The target, a 4-vinyl reductase 4VR domain-containing protein from Thalassotalea: MKGAIFCGYSEYIEQAHGLLTWLDIVDKSELAESSSFIATDIYEDKIFVELLTISAELLNVSLSDILTEFGEFLFPTLLGSAKHHIGECTNVFEFLDHVENVIHIEVKKADPLAYTPSLILDTVSNSELLIKYTSHRQVCFLAEGLIYGAAKHFNQKVTIEHLSCTHQGDKHCLMKVTTVQPS

The starting design, a 63-residue minibinder: DDEEILEMLVEAFDYAERIVERLRRRHEEDDDDDDDDEDFEELLSLVMIAGLFYFAFYMGDND

The predicted pose of the binder on its target:
């Protein structure tokens, strides 16, 4: 994994739980050689796995909570210079529509075997969006976090509900994203 | 299961990074013009995000 991901994780823990917590996590690690990572270096995946495991134990939280919180924190770092490119988007729903277009075009170019789904975003109302997905629910917590981060970028608050999976036709699950308007 | 969650997380980041790297190589092979590399890097940032979404919603193990 690139060191930039480790830098993002250390910054997340430092901001959310404090520097002393981060240092304690690293002190308990057998694999991490330093509390600091070089963004352009490559590190072993097992180091990241160990750091997250220790974090969940020390903080007494689930890994799914960590994934969601990390995804939310990491979003502005991942967005980086692309914040100028998405300036045409005015809200999180337009951003998610743009992401789907990037998947259909650019991810497909790099991975020709990628599943190219039909448009699965359904705007139920001005304040509700449904996302159809087919993967394991465990990884969707990262996507949930990224959606929270995107909403924050547009100064929006959202709630996310994981709806029941359907068994008719193509098996899929639904995620409902609801914008919460200021009072 | 925590082990499955961590394996899937690592795979999501690895997938997104591979997608970005493949597009970067494809761009380096195109010598048509001195394109604004800043616009391409903006695209790659979006591709990283898109790759993570794709893996999370569509590609993760569907056993």
């Amino acid at each position: 994994m690139k060191g930039a991901i480790f830098c993002g994780y250390s910054e997340y823990i430092e901001q959310a739980h404090g520097l002393l917590t981060w240092l304690d996590i690293v002190d308990k690690s057998e694999l991490a050689e330093s509390s600091s990572f070089i963004a352009t270096d490559i590190y072993e995946d097992k180091i990241f796995v160990e750091l997250l495991t220790i974090s969940a134990e020390l903080l007494n939280v689930s890994l799914s909570d960590i994934l969601t919180e990390f995804g939310e924190f990491l979003f502005p770092t991942l967005l980086g210079s692309a914040k100028h490119h998405i300036g045409e988007c005015t809200n999180v729903f337009e951003f998610l529509d743009h992401v789907e277009n990037v998947i259909h075009i650019e991810v497909k170019k790099a991975d020709p075997l990628a599943y190219t789904p039909s448009l699965i975003l359904d705007t139920v109302s001005n304040s509700e969006l449904l996302i159809k997905y087919t993967s394991h629910r465990q990884v969707c917590f990262l996507a949930e976090g990224l959606i929270y981060g995107a909403a924050k970028h547009f100064n929006q608050k959202v709630t996310i509900e994981h709806l029941s999976c359907t068994h008719q036709g193509d098996k899929h699950c639904l995620m409902k994203v609801t914008t919460v308007q200021p009072s | 299961d925590d082990e499955e969650i961590l394996e899937m997380l690592v795979e999501a980041f690895d997938y997104a990074e591979r997608i970005v790297e493949r597009l970067r190589r494809r761009h380096e092979e195109d010598d048509d013009d001195d394109d604004d590399d800043e616009d391409f890097e903006e695209l790659l940032s979006l591709v990283m995000i898109a790759g993570l979404f794709y893996f999370a919603f569509y590609m993760g193990d569907n056993d």

The site was largely hydrophobic, with polar edges. The binder's first helix lay against target F48, V49, L63 and L67 and passed the charged K2 and D45. Its second helix ran from target S81 and H85, past a nonpolar pocket around L96 and I147, to the segment from I131 to S135. All structures and outcomes here were computed, not measured: binding effects were predicted from modelled interfaces. Each step edited the best design so far, called the template.

The first step, D2F with F13M and F53W, greatly weakened predicted binding. In the template, binder D2 touched target L63, binder F13 sat among target M1, I5, F70, L74 and L142, and binder F53 occupied the pocket of target L96, V99, A143, L146 and I147. The variant could not be placed reliably, so it offered no new contacts to inspect. Tryptophan may have been too bulky for the pocket, but any of the three edits could have contributed.

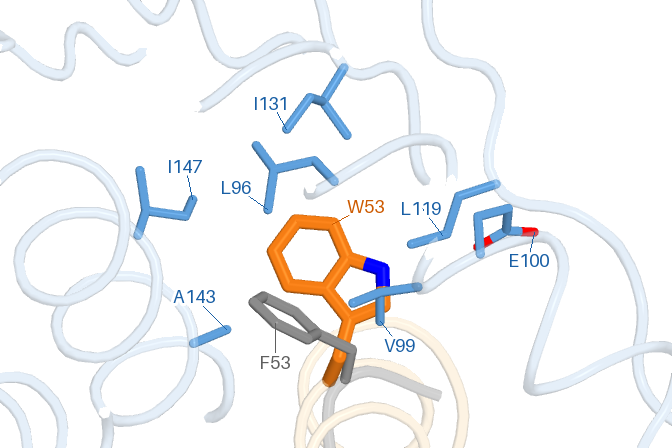
Binder F53W, with the old side chain gray, the new one orange, and target residues including L96, V99, A143 and I147 blue. Each close-up shows one of several predicted models, with close polar atoms joined by dashes; only those that persist from model to model count as bonds in the text.

The variant carrying L43Y, A56L and D61N was predicted to bind more tightly than the template. On the second helix, Y43 kept leucine's contact with target E106, added a hydrogen bond to it and reached target H85. Binder L56 retained the backbone hydrogen bond to target S135 while trading target V139 for L142 and A143. In the binder's tail, D61 had only grazed target H136, whereas N61 rested against S135. Fuller nonpolar packing and the added hydrogen bond plausibly helped, though no edit was tested separately. All three were carried forward.

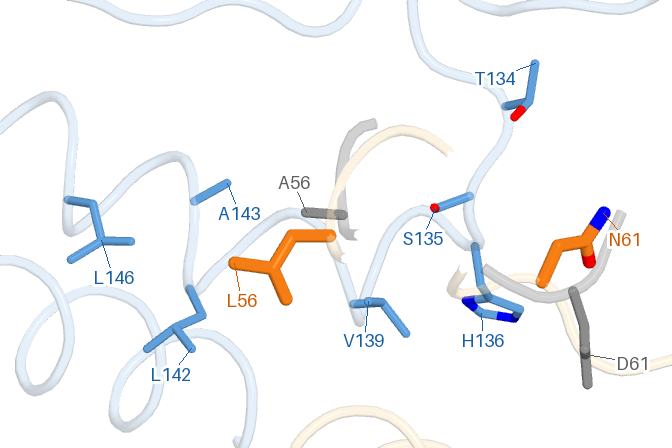
Binder A56L and D61N beside target S135, H136, V139, L142 and A143.

Given L6A and D14N, the next variant was expected to roughly equal the template in binding. On the first helix, A6 kept target V49 and L52 but was too short for L63. Binder N14 replaced an uncomfortable like-charge pairing with target D45 by a hydrogen bond. A packing loss may have offset an electrostatic gain, or neither mattered much. The template was kept.

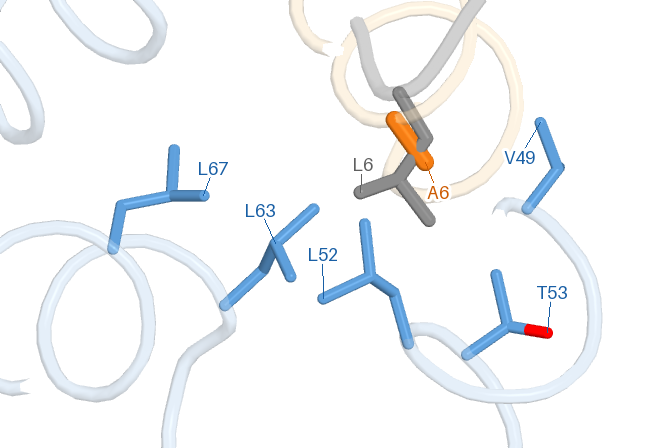
Binder L6A beside target V49, L52 and L63.

Modelled binding after L6N and F53M was weaker. Binder N6 kept leucine's neighbours and hydrogen-bonded to target T53, but it put an amide on a greasy patch, where shedding water is costly. Binder M53 held only target I147 from the pocket that phenylalanine had spanned. Either change, or their combination, could have caused the loss, and both were dropped.

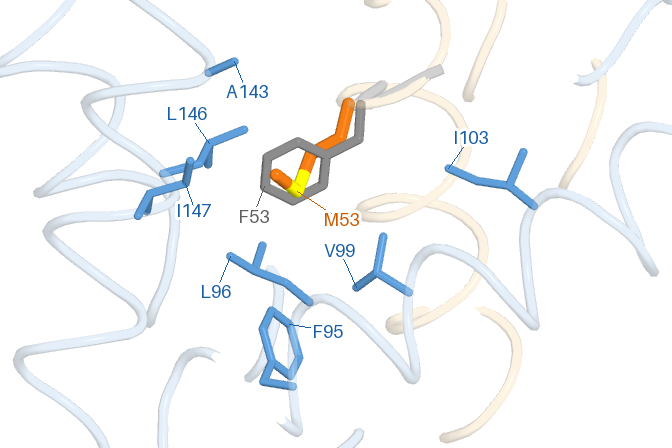
Binder F53M among target L96, V99, A143, L146 and I147.

The pair F13Y and M48L underperformed the template in predicted binding. Binder F13 had nestled against target M1, I5, L74 and L142, but Y13 merely brushed target K2, A4 and I5. Binder position 48, on the second helix, skimmed target L78 with either side chain. Suspicion therefore fell on tyrosine's hydroxyl, a poor match for a nonpolar recess, although the step did not isolate it.

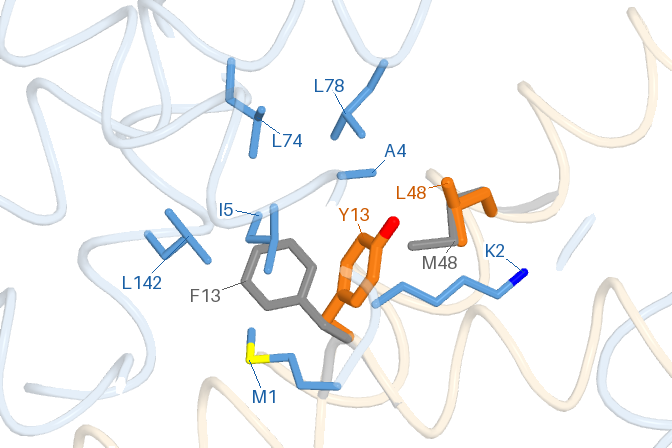
Binder F13Y and M48L with target M1, I5, L74, L78 and L142.

With I5M, L6A and E42D, the binder's engagement was predicted to be preserved. Binder M5 kept target L63 and Q138 and exchanged H136 and V139 for S64, L67 and F141, while binder A6 again lost target L63. Early in the second helix, D42 hydrogen-bonded to target S81, where E42 had bonded to H84. These exchanges brought no evident net gain and were not adopted.

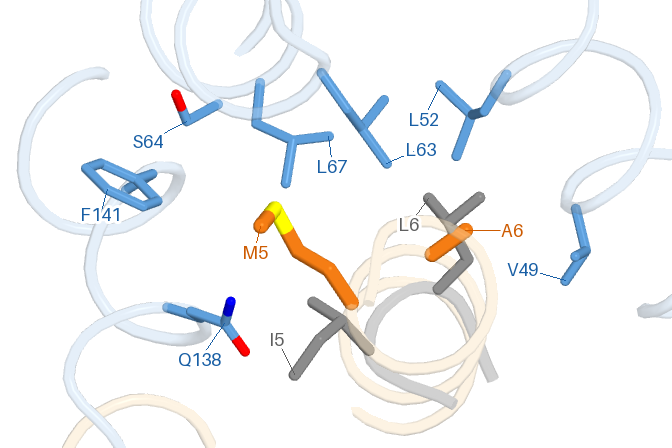
Binder I5M and L6A near target V49, L52, L63, L67, Q138 and F141.

L9V with V10A improved predicted binding. Both edits shortened side chains on the first helix. Binder V9 kept target L67, gave up V139 and L142, and picked up F48. Binder A10 kept target D45 and released M1 and F48. Further along, binder F13 regained target F70, and binder D14 and E17 engaged target M1, through a hydrogen bond to its backbone and through packing, respectively. The smaller pair may have let the helix settle better, which would explain why the neighbours gained contacts. This variant became the template.

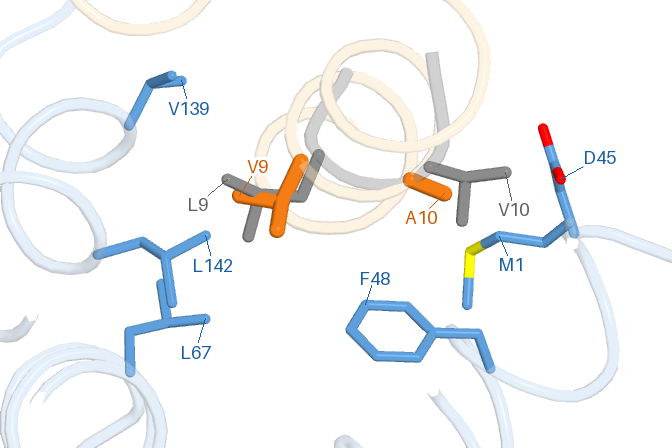
Binder L9V and V10A with target M1, D45, F48, L67, V139 and L142.

The variant with D2N, I5M and Y58H was predicted to bind about as tightly as the new template. Binder N2 still touched target L63, and M5 swapped target H136 for L67. Near the end of the second helix, H58 kept target P117 and the backbone hydrogen bonds to T134 and S135. It lost tyrosine's bond to the target K132 backbone but made one to T134. A smaller polar ring apparently sufficed, and the template stood.

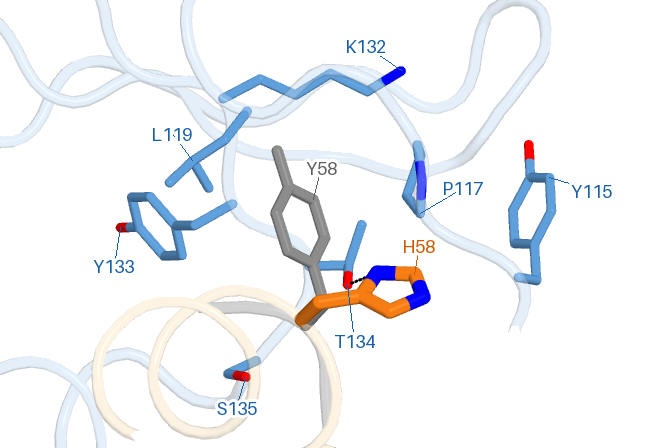
Binder Y58H beside target P117, K132, T134 and S135.

Given E7Q, E42D and F53M, binding was expected to stay about level, and the edits were set aside. On the first helix, E7 had hardly touched target V49, whereas neutral Q7 hydrogen-bonded to target D45. Binder D42 kept target S81 but lost H84. Binder M53 reached target L96 and I147, covering less of the pocket than phenylalanine. Methionine was thus tolerable in this setting, a caution against blaming it alone for the earlier loss with L6N.

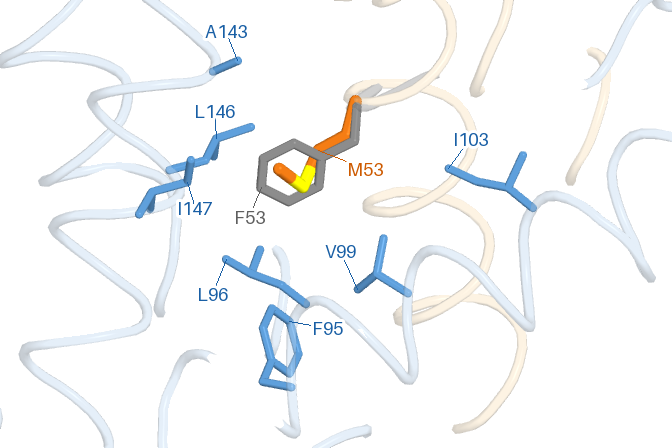
Binder F53M with target F95, L96, V99, L146 and I147.

Computed binding after V20A, E42D and G51A was much the same. Binder position 20, on the first helix, had no lasting target contact before or after. On the second, A51 just grazed target V107, where glycine had made no consistent contact. Binder D42 stayed against target S81 and H84, moving its hydrogen bond from the histidine to the serine. The changes looked peripheral, and none was retained.

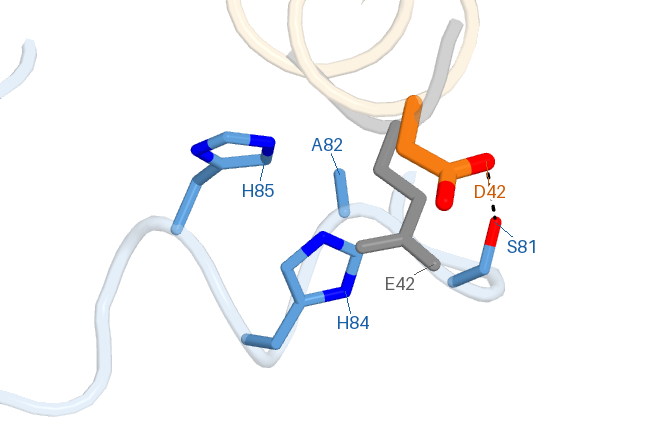
Binder E42D beside target S81, A82, H84 and H85.

The set D2N, E7Q and Y58H roughly matched the template in predicted binding. Binder N2 stayed on target L63, Q7 again bonded to target D45, and H58 lay against target P117 and L119, bonding to T134 in place of K132. The extra hydrogen bond at position 7 came with no net benefit, perhaps because water competes well for such polar groups. The template was unchanged.

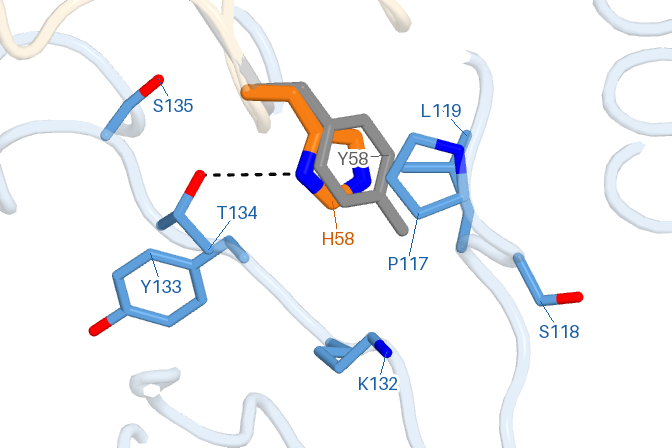
Binder Y58H with target P117, L119, K132 and T134.

When the binder took on I5M, I19L and Y58H, its modelled engagement held steady. Binder M5 again reached target L67 in place of H136, and position 19 on the first helix shifted from target A110 to E106. Binder H58 kept target P117 and its backbone hydrogen bonds without replacing the bond to target K132, suggesting that this bond was dispensable. None of the edits was carried forward.

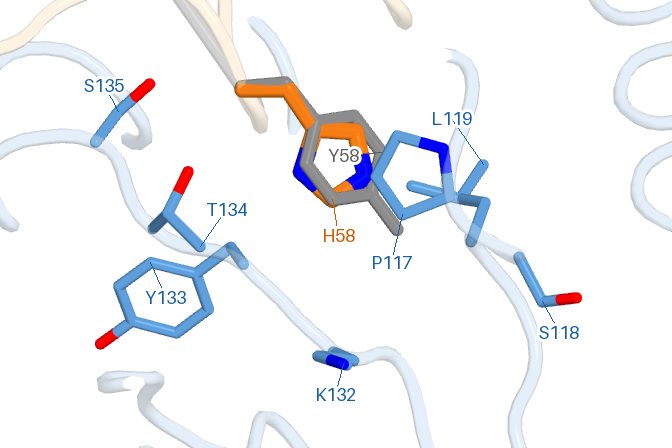
Binder Y58H near target P117, K132, Y133, T134 and S135.

L46A with Y58D and N61S weakened predicted binding. On the second helix, L46 had pressed against target I86, H98 and V102, while A46 made only glancing contact. Binder D58 touched target L119 but lost P117 and the bonds to K132 and S135. Binder S61 moved from target H136 to S135 and hydrogen-bonded to T134. New polar bonds seemingly could not repay the loss of two large packing side chains, though each edit's share was unknown.

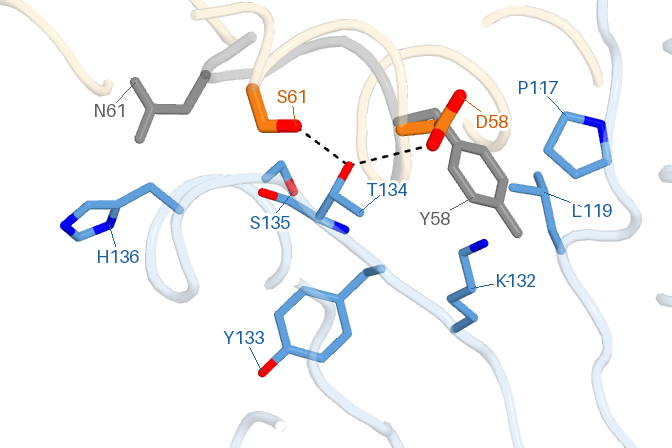
Binder Y58D and N61S with target P117, L119, T134, S135 and H136.

The variant with E7Q and E42D was expected to bind about as tightly as the template and did not replace it. Binder Q7 once more gained its bond to target D45. The shorter D42 lost packing against target H84 but kept the hydrogen bond to it and the contact with S81. This polar edge appeared to accept either acid.

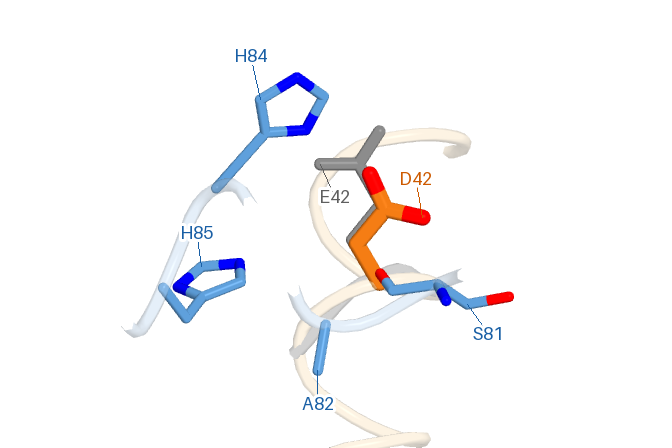
Binder E42D near target S81, H84 and H85.

Given E17D and Y58H, predicted binding was on a par with the template's. On the first helix, E17 had touched target M1 and K2 and bonded to the K2 backbone, whereas D17 left M1 and formed a salt bridge with K2. Binder H58 again traded a bond to target K132 for one to T134. Each edit probably exchanged one polar interaction for another of similar worth, and neither was kept.

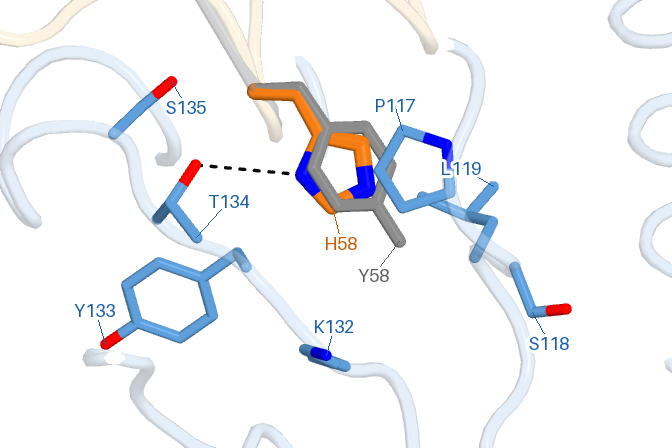
Binder Y58H alongside target P117, K132, T134 and S135.

The best design overall came from the seventh step. It carried L9V, V10A, L43Y, A56L and D61N, had a confidently modelled interface, and was predicted to bind better than the start.

Its sequence: DDEEILEMVAEAFDYAERIVERLRRRHEEDDDDDDDDEDFEEYLSLVMIAGLFYFLFYMGNND

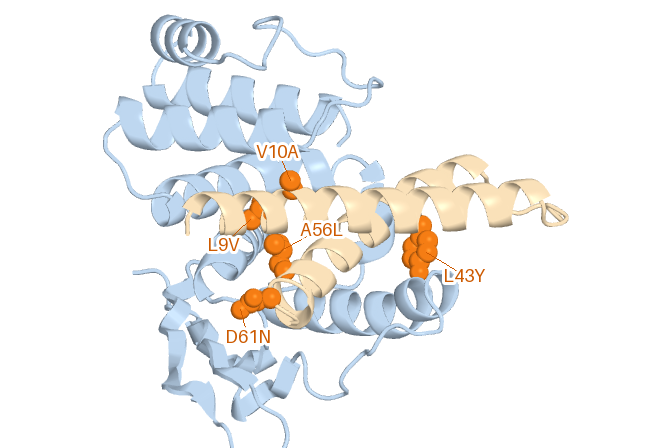
The final complex, with the target pale blue, the binder pale orange and the side chains that differ from the start as orange spheres.

The predictions favored nonpolar side chains of fitting size on both binder helices. On the first, I5 and L6 covered the patch around target L63, the small V9 and A10 faced target F48 and D45, and F13 filled the recess by target F70 and L74. On the second, L46 met target I86 and V102, F53 occupied the pocket at target L96 and I147, and L56 and F57 flanked target A143. Rings able to hydrogen-bond suited the margins: binder Y43 at target E106, Y54 at target Y115, and tyrosine or histidine at binder position 58 against target P117. Backbone hydrogen bonds tied that end of the binder to target T134 and S135, with N61 alongside target H136.

Conservative polar edits at binder positions 2, 7, 14, 17 and 42 made little predicted difference in the combinations tried. The changes to avoid, each seen only alongside other edits, were added polarity at 6 or 13, alanine at 46, aspartate at 58, and the combination of D2F, F13M and F53W.